# A nanobody against a phage gp6-like head-tail connector protein

The target, a phage gp6-like head-tail connector protein from Bacillota: MKISDVTIDDLKEYAHVYHNEDDKLFTSILAAGKSYIKGYTGLSIEKMDELEDITIVLFVLSNEMYDNRTFSVQDDKVNFVVKSILDMHSINLL

The starting nanobody (VHH), numbered sequentially rather than by an antibody scheme: QVQLVETGGGLVQPGGSLRLSCTASGFTLSDDDVTWYRQAPGKQRELVAVITAEDDGTNYTDSVRGRFTISRDNTKNMVYLQMNSLKPEDTAVYYCNVLSSDSWGQGTQVTVSS

The site centres on the target's helical stretch from Lys24 to Tyr40, with nearby Ile45 and Glu46 and a loop carrying Phe71. The binder initially meets target Ser35 with Thr35 and Tyr37, Ser28 with CDR2, and Lys38 with CDR3. All structures and binding effects here are model predictions, not experimental findings.

## The CDR3 and CDR1 contacts

Does L99V favour binding or disfavour it?

Result: Neither, the prediction suggests. In CDR3, Val99 rests against target Lys34 as leucine does, but loses the backbone hydrogen bond to Lys38. The binder shifts, and new contacts with target Ser28, Ala31 and Gly39 may compensate. Leu99 stays.

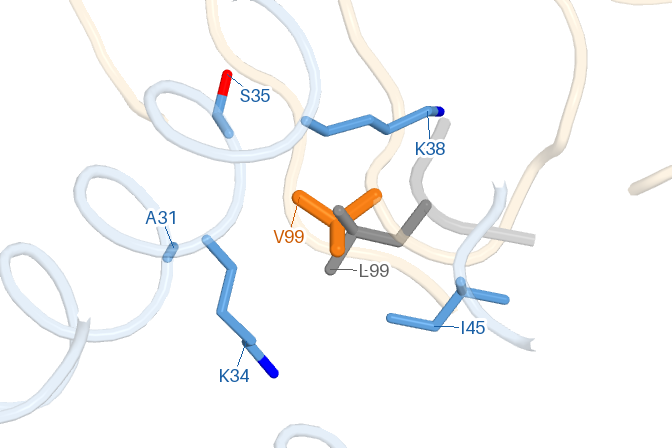
L99V near target Lys34 and Lys38, with the old side chain gray, the new one orange and target residues blue. Only one of the repeated predictions is pictured each time, with dashes for its possible hydrogen bonds; the text counts only contacts that most of the models share.

Does the variant combining D33Y, N97G and S101A enhance binding?

Result: No, predicted binding falls sharply. Binder Asp33 only grazes target Ala31, while Asn97 and the backbone of Ser101 hydrogen-bond to Lys38. Glycine removes one of those bonding groups, but the variant cannot be placed reliably and no single substitution can be blamed.

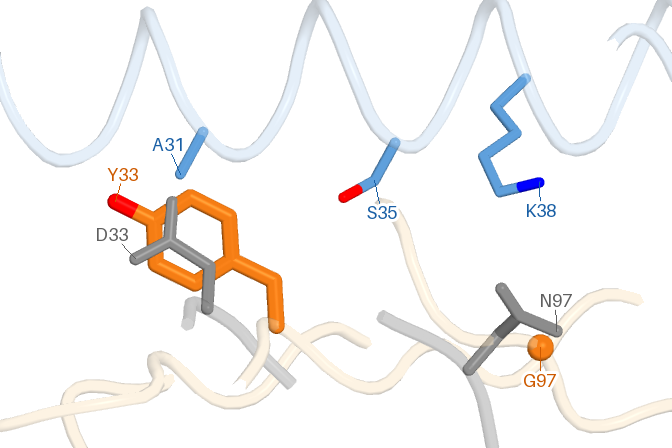
D33Y and N97G with target Ala31, Ser35 and Lys38.

Would T35N with L99T be a gain or a loss?

Result: A predicted loss. Binder Thr35 fits against target Ser35 and hydrogen-bonds to it, and Leu99 lies on Lys34. Changing the shape of one and the hydrophobicity of the other may disturb both contacts, though the model finds no dependable arrangement. The starting design remains the best design so far.

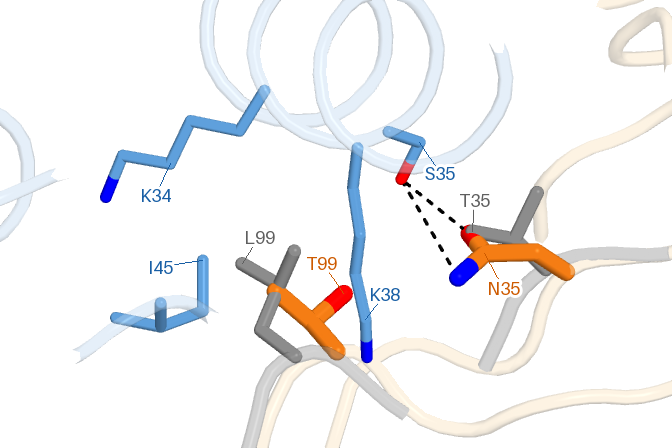
T35N and L99T with target Lys34, Ser35 and Lys38.

## CDR2 along the target helix

Is V50N with D55Y tolerated without loss of affinity?

Result: Yes, and predicted affinity improves. Binder Asp55 hardly reaches target Lys24, whereas Tyr55 lies against Lys24 and Thr27, plausibly because a ring can cover their nonpolar carbons. Asn50, like valine, only brushes the helix. Although two CDR3 hydrogen bonds to target Lys38 disappear, both substitutions are carried forward.

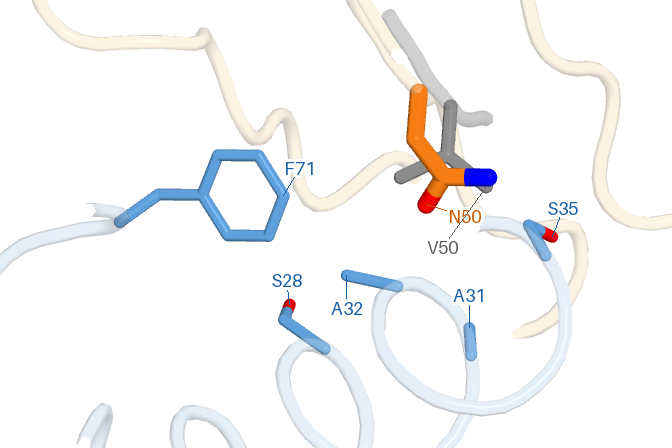
V50N with target Ser28, Ala31, Ala32 and Ser35.

Is the effect of T52I with V98Y on affinity positive, negative or null?

Result: Positive, as modelled. Binder Ile52 keeps threonine's contact with target Ser28 and adds Ala31, while Tyr98, like valine, merely skims Lys38. Binder Leu99 also trades packing on Lys38 for target Ile45. Both substitutions are kept, though their contributions cannot be separated here.

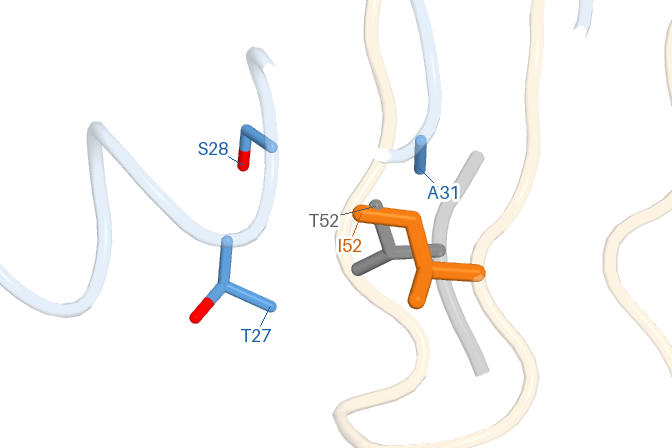
T52I with target Thr27, Ser28 and Ala31.

Does the combination of Y55F, N59I and D102N favour binding or disfavour it?

Result: It favours predicted binding. Binder Phe55 covers target Lys24 and Thr27, where tyrosine by now holds only Thr27. Ile59 gives up hydrogen bonds to target Ser28 but still packs against Ser28, Ala32 and Phe71. Asn102 removes a negative charge near target Glu46, which may ease repulsion. All three enter the best design so far.

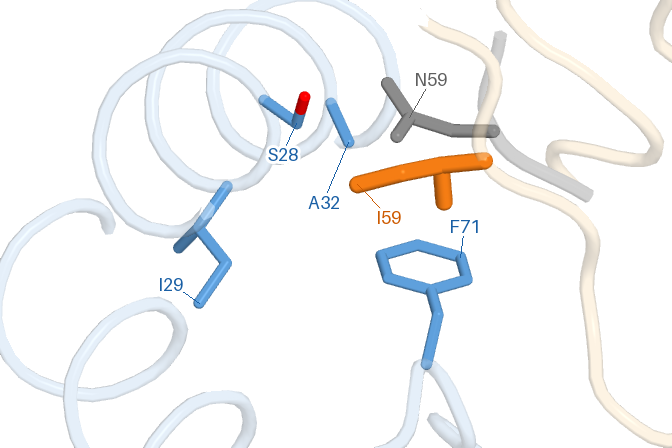
N59I with target Ser28, Ala32 and Phe71.

Does the I59N variant enhance binding?

Result: No, computed binding is essentially unaltered. Binder Asn59 keeps the contact with target Phe71 and swaps packing on Ser28 and Ala32 for a hydrogen bond to the Ser28 backbone. The two chemistries seem to serve about equally, and Ile59 stays.

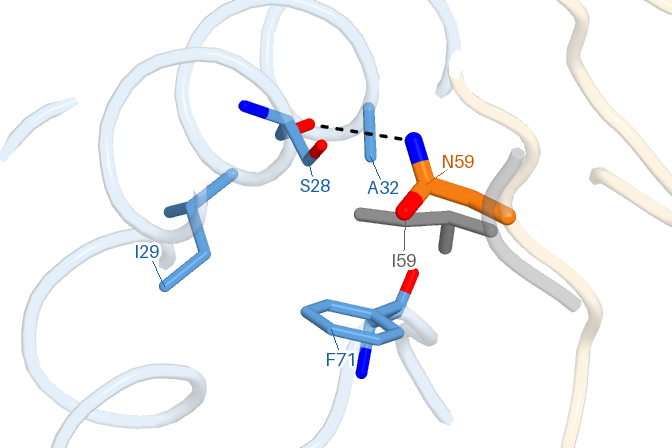
I59N with target Ser28, Ala32 and Phe71.

Would I59D be a gain or a loss?

Result: A large predicted loss. Binder Asp59 touches target Phe71 and hydrogen-bonds to the Ser72 backbone, but leaves Ser28 and Ala32. Since the similarly sized asparagine is tolerated, the likely problem is a charge beside a nonpolar patch, carried by a group that cannot donate a hydrogen bond to the Ser28 backbone.

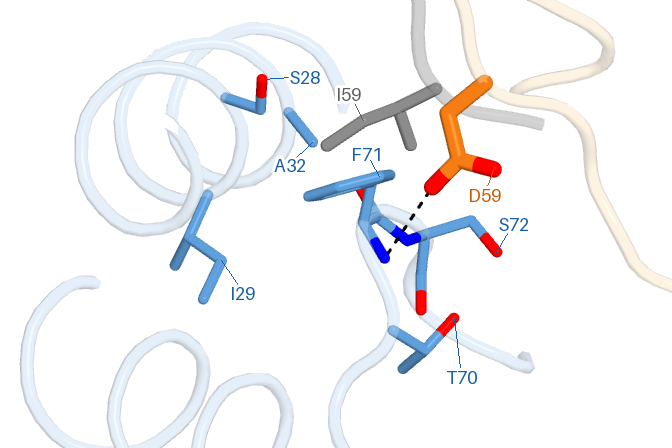
I59D with target Ser28, Ala32, Phe71 and Ser72.

## CDR2 and CDR3 across the site

Are F55W, L99V and S101R together tolerated without loss of affinity?

Result: No, much of the predicted affinity is lost. The variant enlarges the ring over target Lys24 and Thr27, shortens the side chain reaching Ile45, and adds a positive charge near Lys38. Any of these could matter, and without a trustworthy model of the complex the cause stays open.

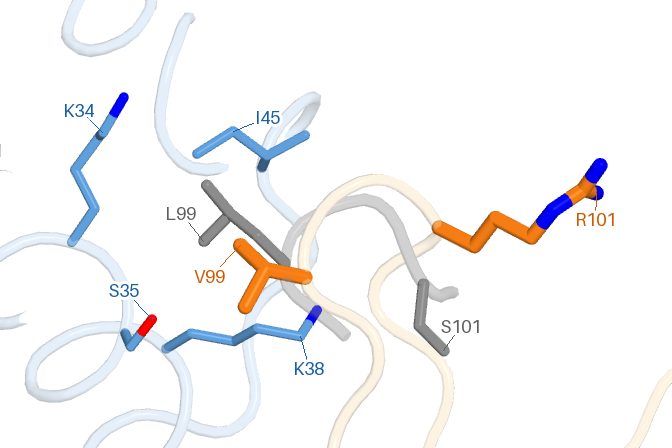
L99V and S101R laid onto the earlier design's pose, with target Lys34, Lys38 and Ile45.

Is the effect of F55Y, I59Y and Y98H positive, negative or null?

Result: Strongly negative in the prediction. Tyrosine has already been accommodated at binder position 55, and Tyr98 has little contact to lose. A ring replacing Ile59 between target Ala32 and Phe71 may be too bulky, but this is conjecture, as the variant finds no convincing placement. Neither triple variant is kept.

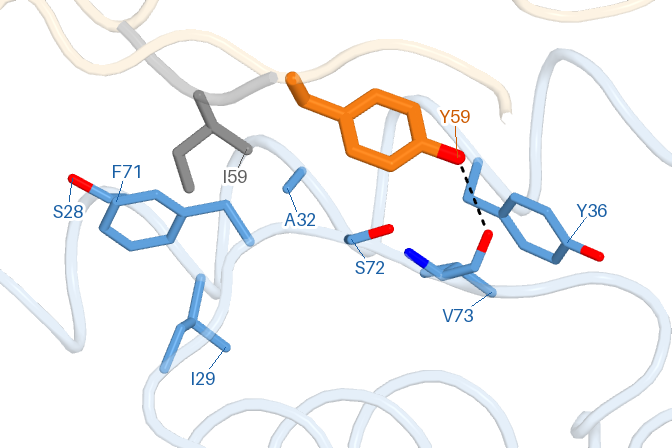
I59Y with target Ser28, Ala32 and Phe71.

## Around target Ala31, Ser35 and Lys38

Does N50E favour binding or disfavour it?

Result: Neither, it seems from the model. Binder Asn50 now hydrogen-bonds to target Ser35, and Glu50 keeps that bond while adding contact with Ala31. Lost packing on target Tyr36 and Lys24 may offset the addition. Asn50 stays.

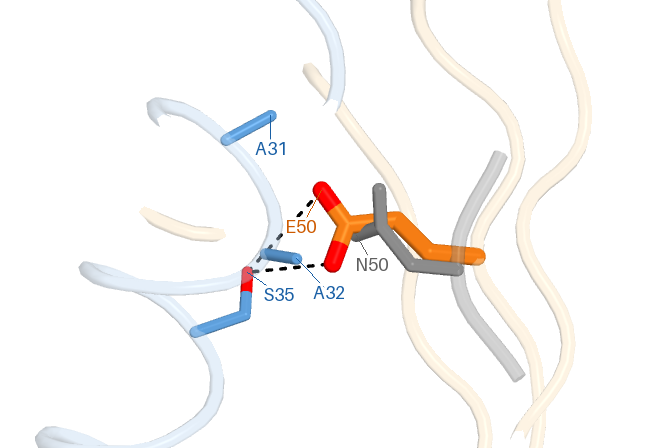
N50E with target Ala31, Ala32 and Ser35.

Does the N50H variant enhance binding?

Result: No, it greatly reduces predicted binding. Binder His50 touches target Ala31 and hydrogen-bonds to Ser35 just as glutamate does, so the contacts do not explain the drop. A rigid ring may fit less comfortably here.

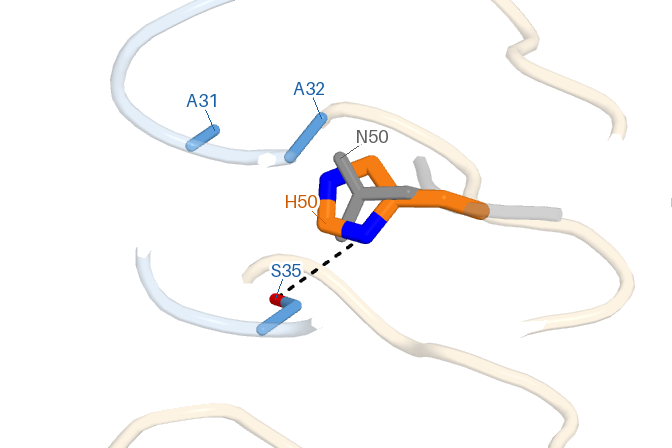
N50H with target Ala31, Ala32 and Ser35.

Would S101N be a gain or a loss?

Result: Neither one is predicted. Binder position 101 bonds to target Lys38 through its backbone, which asparagine can do as well as serine. Neighbouring Asn102 gains contact with target Ser44 and a hydrogen bond to Glu46, without clear benefit. Ser101 stays.

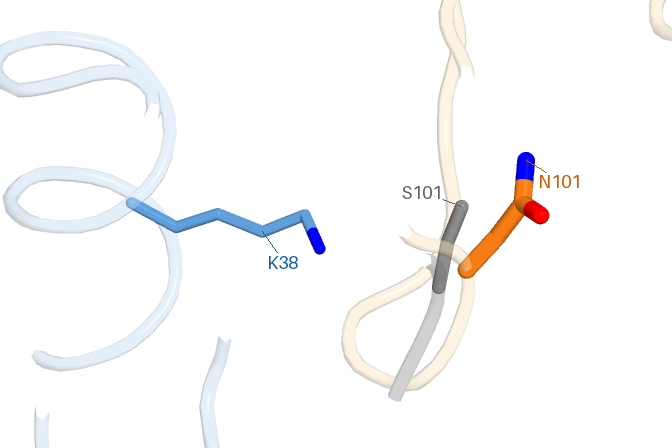
S101N beside target Lys38.

Is N50V with N102D tolerated without loss of affinity?

Result: Yes, with predicted affinity about unchanged. Binder Val50 loses the hydrogen bond to target Ser35, Asp102 only brushes Ser44, and Asn97 regains its bond to Lys38. Neither replaced asparagine appears essential, although effects could cancel. The best design so far retains both.

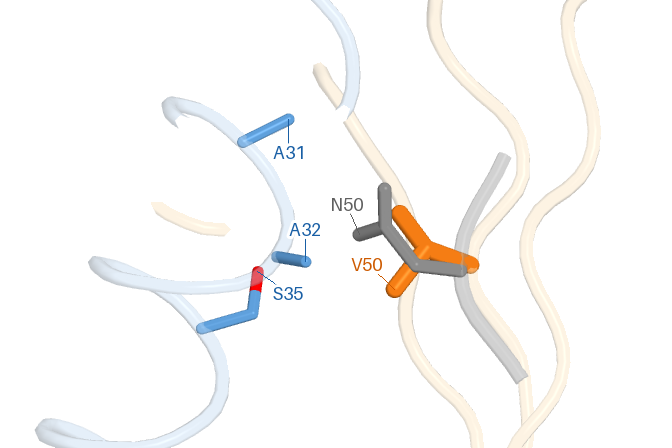
N50V with target Ala31, Ala32 and Ser35.

Is the effect of I52T positive, negative or null?

Result: Positive, by prediction. Binder Ile52 at this stage touches only target Ala31. Thr52 sits against Ser28 instead, while binder Asn50 takes up Ala31 and Gln44 reaches target Leu94. The smaller, more polar side chain may let the surfaces settle together, so the earlier paired gain may owe more to V98Y. Thr52 is carried forward.

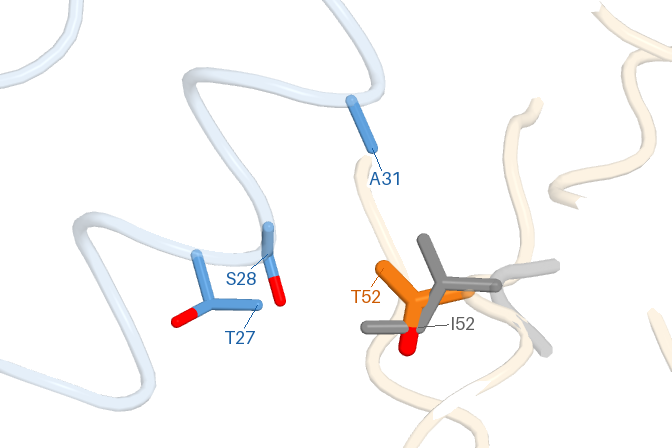
I52T with target Thr27, Ser28 and Ala31.

Does Y98L with S101R favour binding or disfavour it?

Result: It disfavours modelled binding. Binder Leu98 gains a backbone hydrogen bond to target Lys38 and Arg101 preserves serine's, yet contacts with target Ala31, Leu94 and the Phe71 backbone are lost elsewhere. Arginine near lysine may be repulsive, but losing the tyrosine could matter too. The variant is dropped.

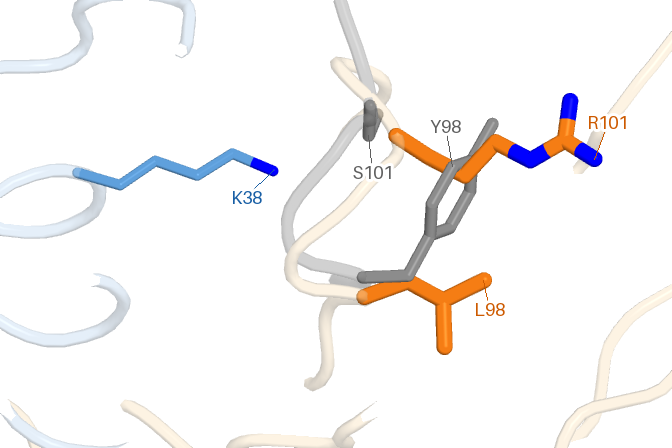
Y98L and S101R beside target Lys38.

## What this target wants from a binder

The best design overall carries V50N, D55F, N59I, V98Y and D102N. It is predicted to bind far better than the start, with a confidently modelled interface.

Its sequence: QVQLVETGGGLVQPGGSLRLSCTASGFTLSDDDVTWYRQAPGKQRELVANITAEFDGTIYTDSVRGRFTISRDNTKNMVYLQMNSLKPEDTAVYYCNYLSSNSWGQGTQVTVSS

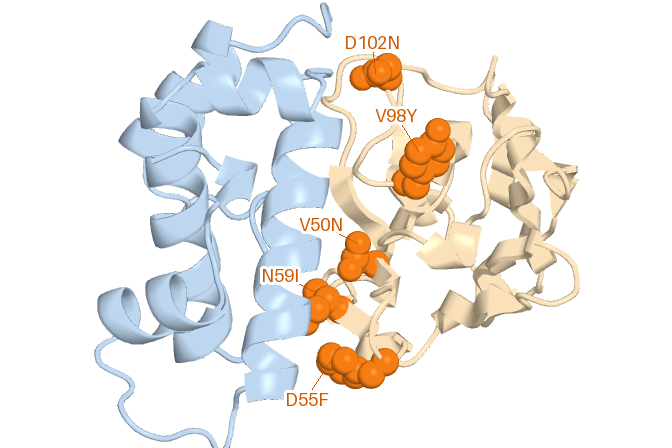
The final complex, with the target pale blue, the binder pale orange and side chains that differ from the start as orange spheres.

The predictions favour keeping the binder's core contacts: Thr35 and Tyr37 hydrogen-bonding to target Ser35, Leu47 against Ala32, Tyr36 and Phe71, and Trp104 over Lys38 and Gly39. Binder Thr61 and Asp62 bond to the target's Phe71 backbone. Of these core positions, only 35 has been varied.

In CDR2, the favoured designs place an aromatic ring at 55 over target Lys24 and Thr27, and threonine at 52 against Ser28. Position 59 suits a medium-sized, uncharged residue, isoleucine or asparagine, beside target Phe71. Position 50 accepts asparagine or glutamate, and valine in the one pairing tested.

In CDR3, they keep a hydrophobic Leu99 against target Lys34 and Ile45, and a small neutral residue at 101 whose backbone meets Lys38. Tyr98 is worth retaining, though its contacts do not explain why.

The predictions argue most clearly against Asp59 and His50. Tyr59, Trp55 and Arg101 also deserve caution, but appear only alongside other substitutions.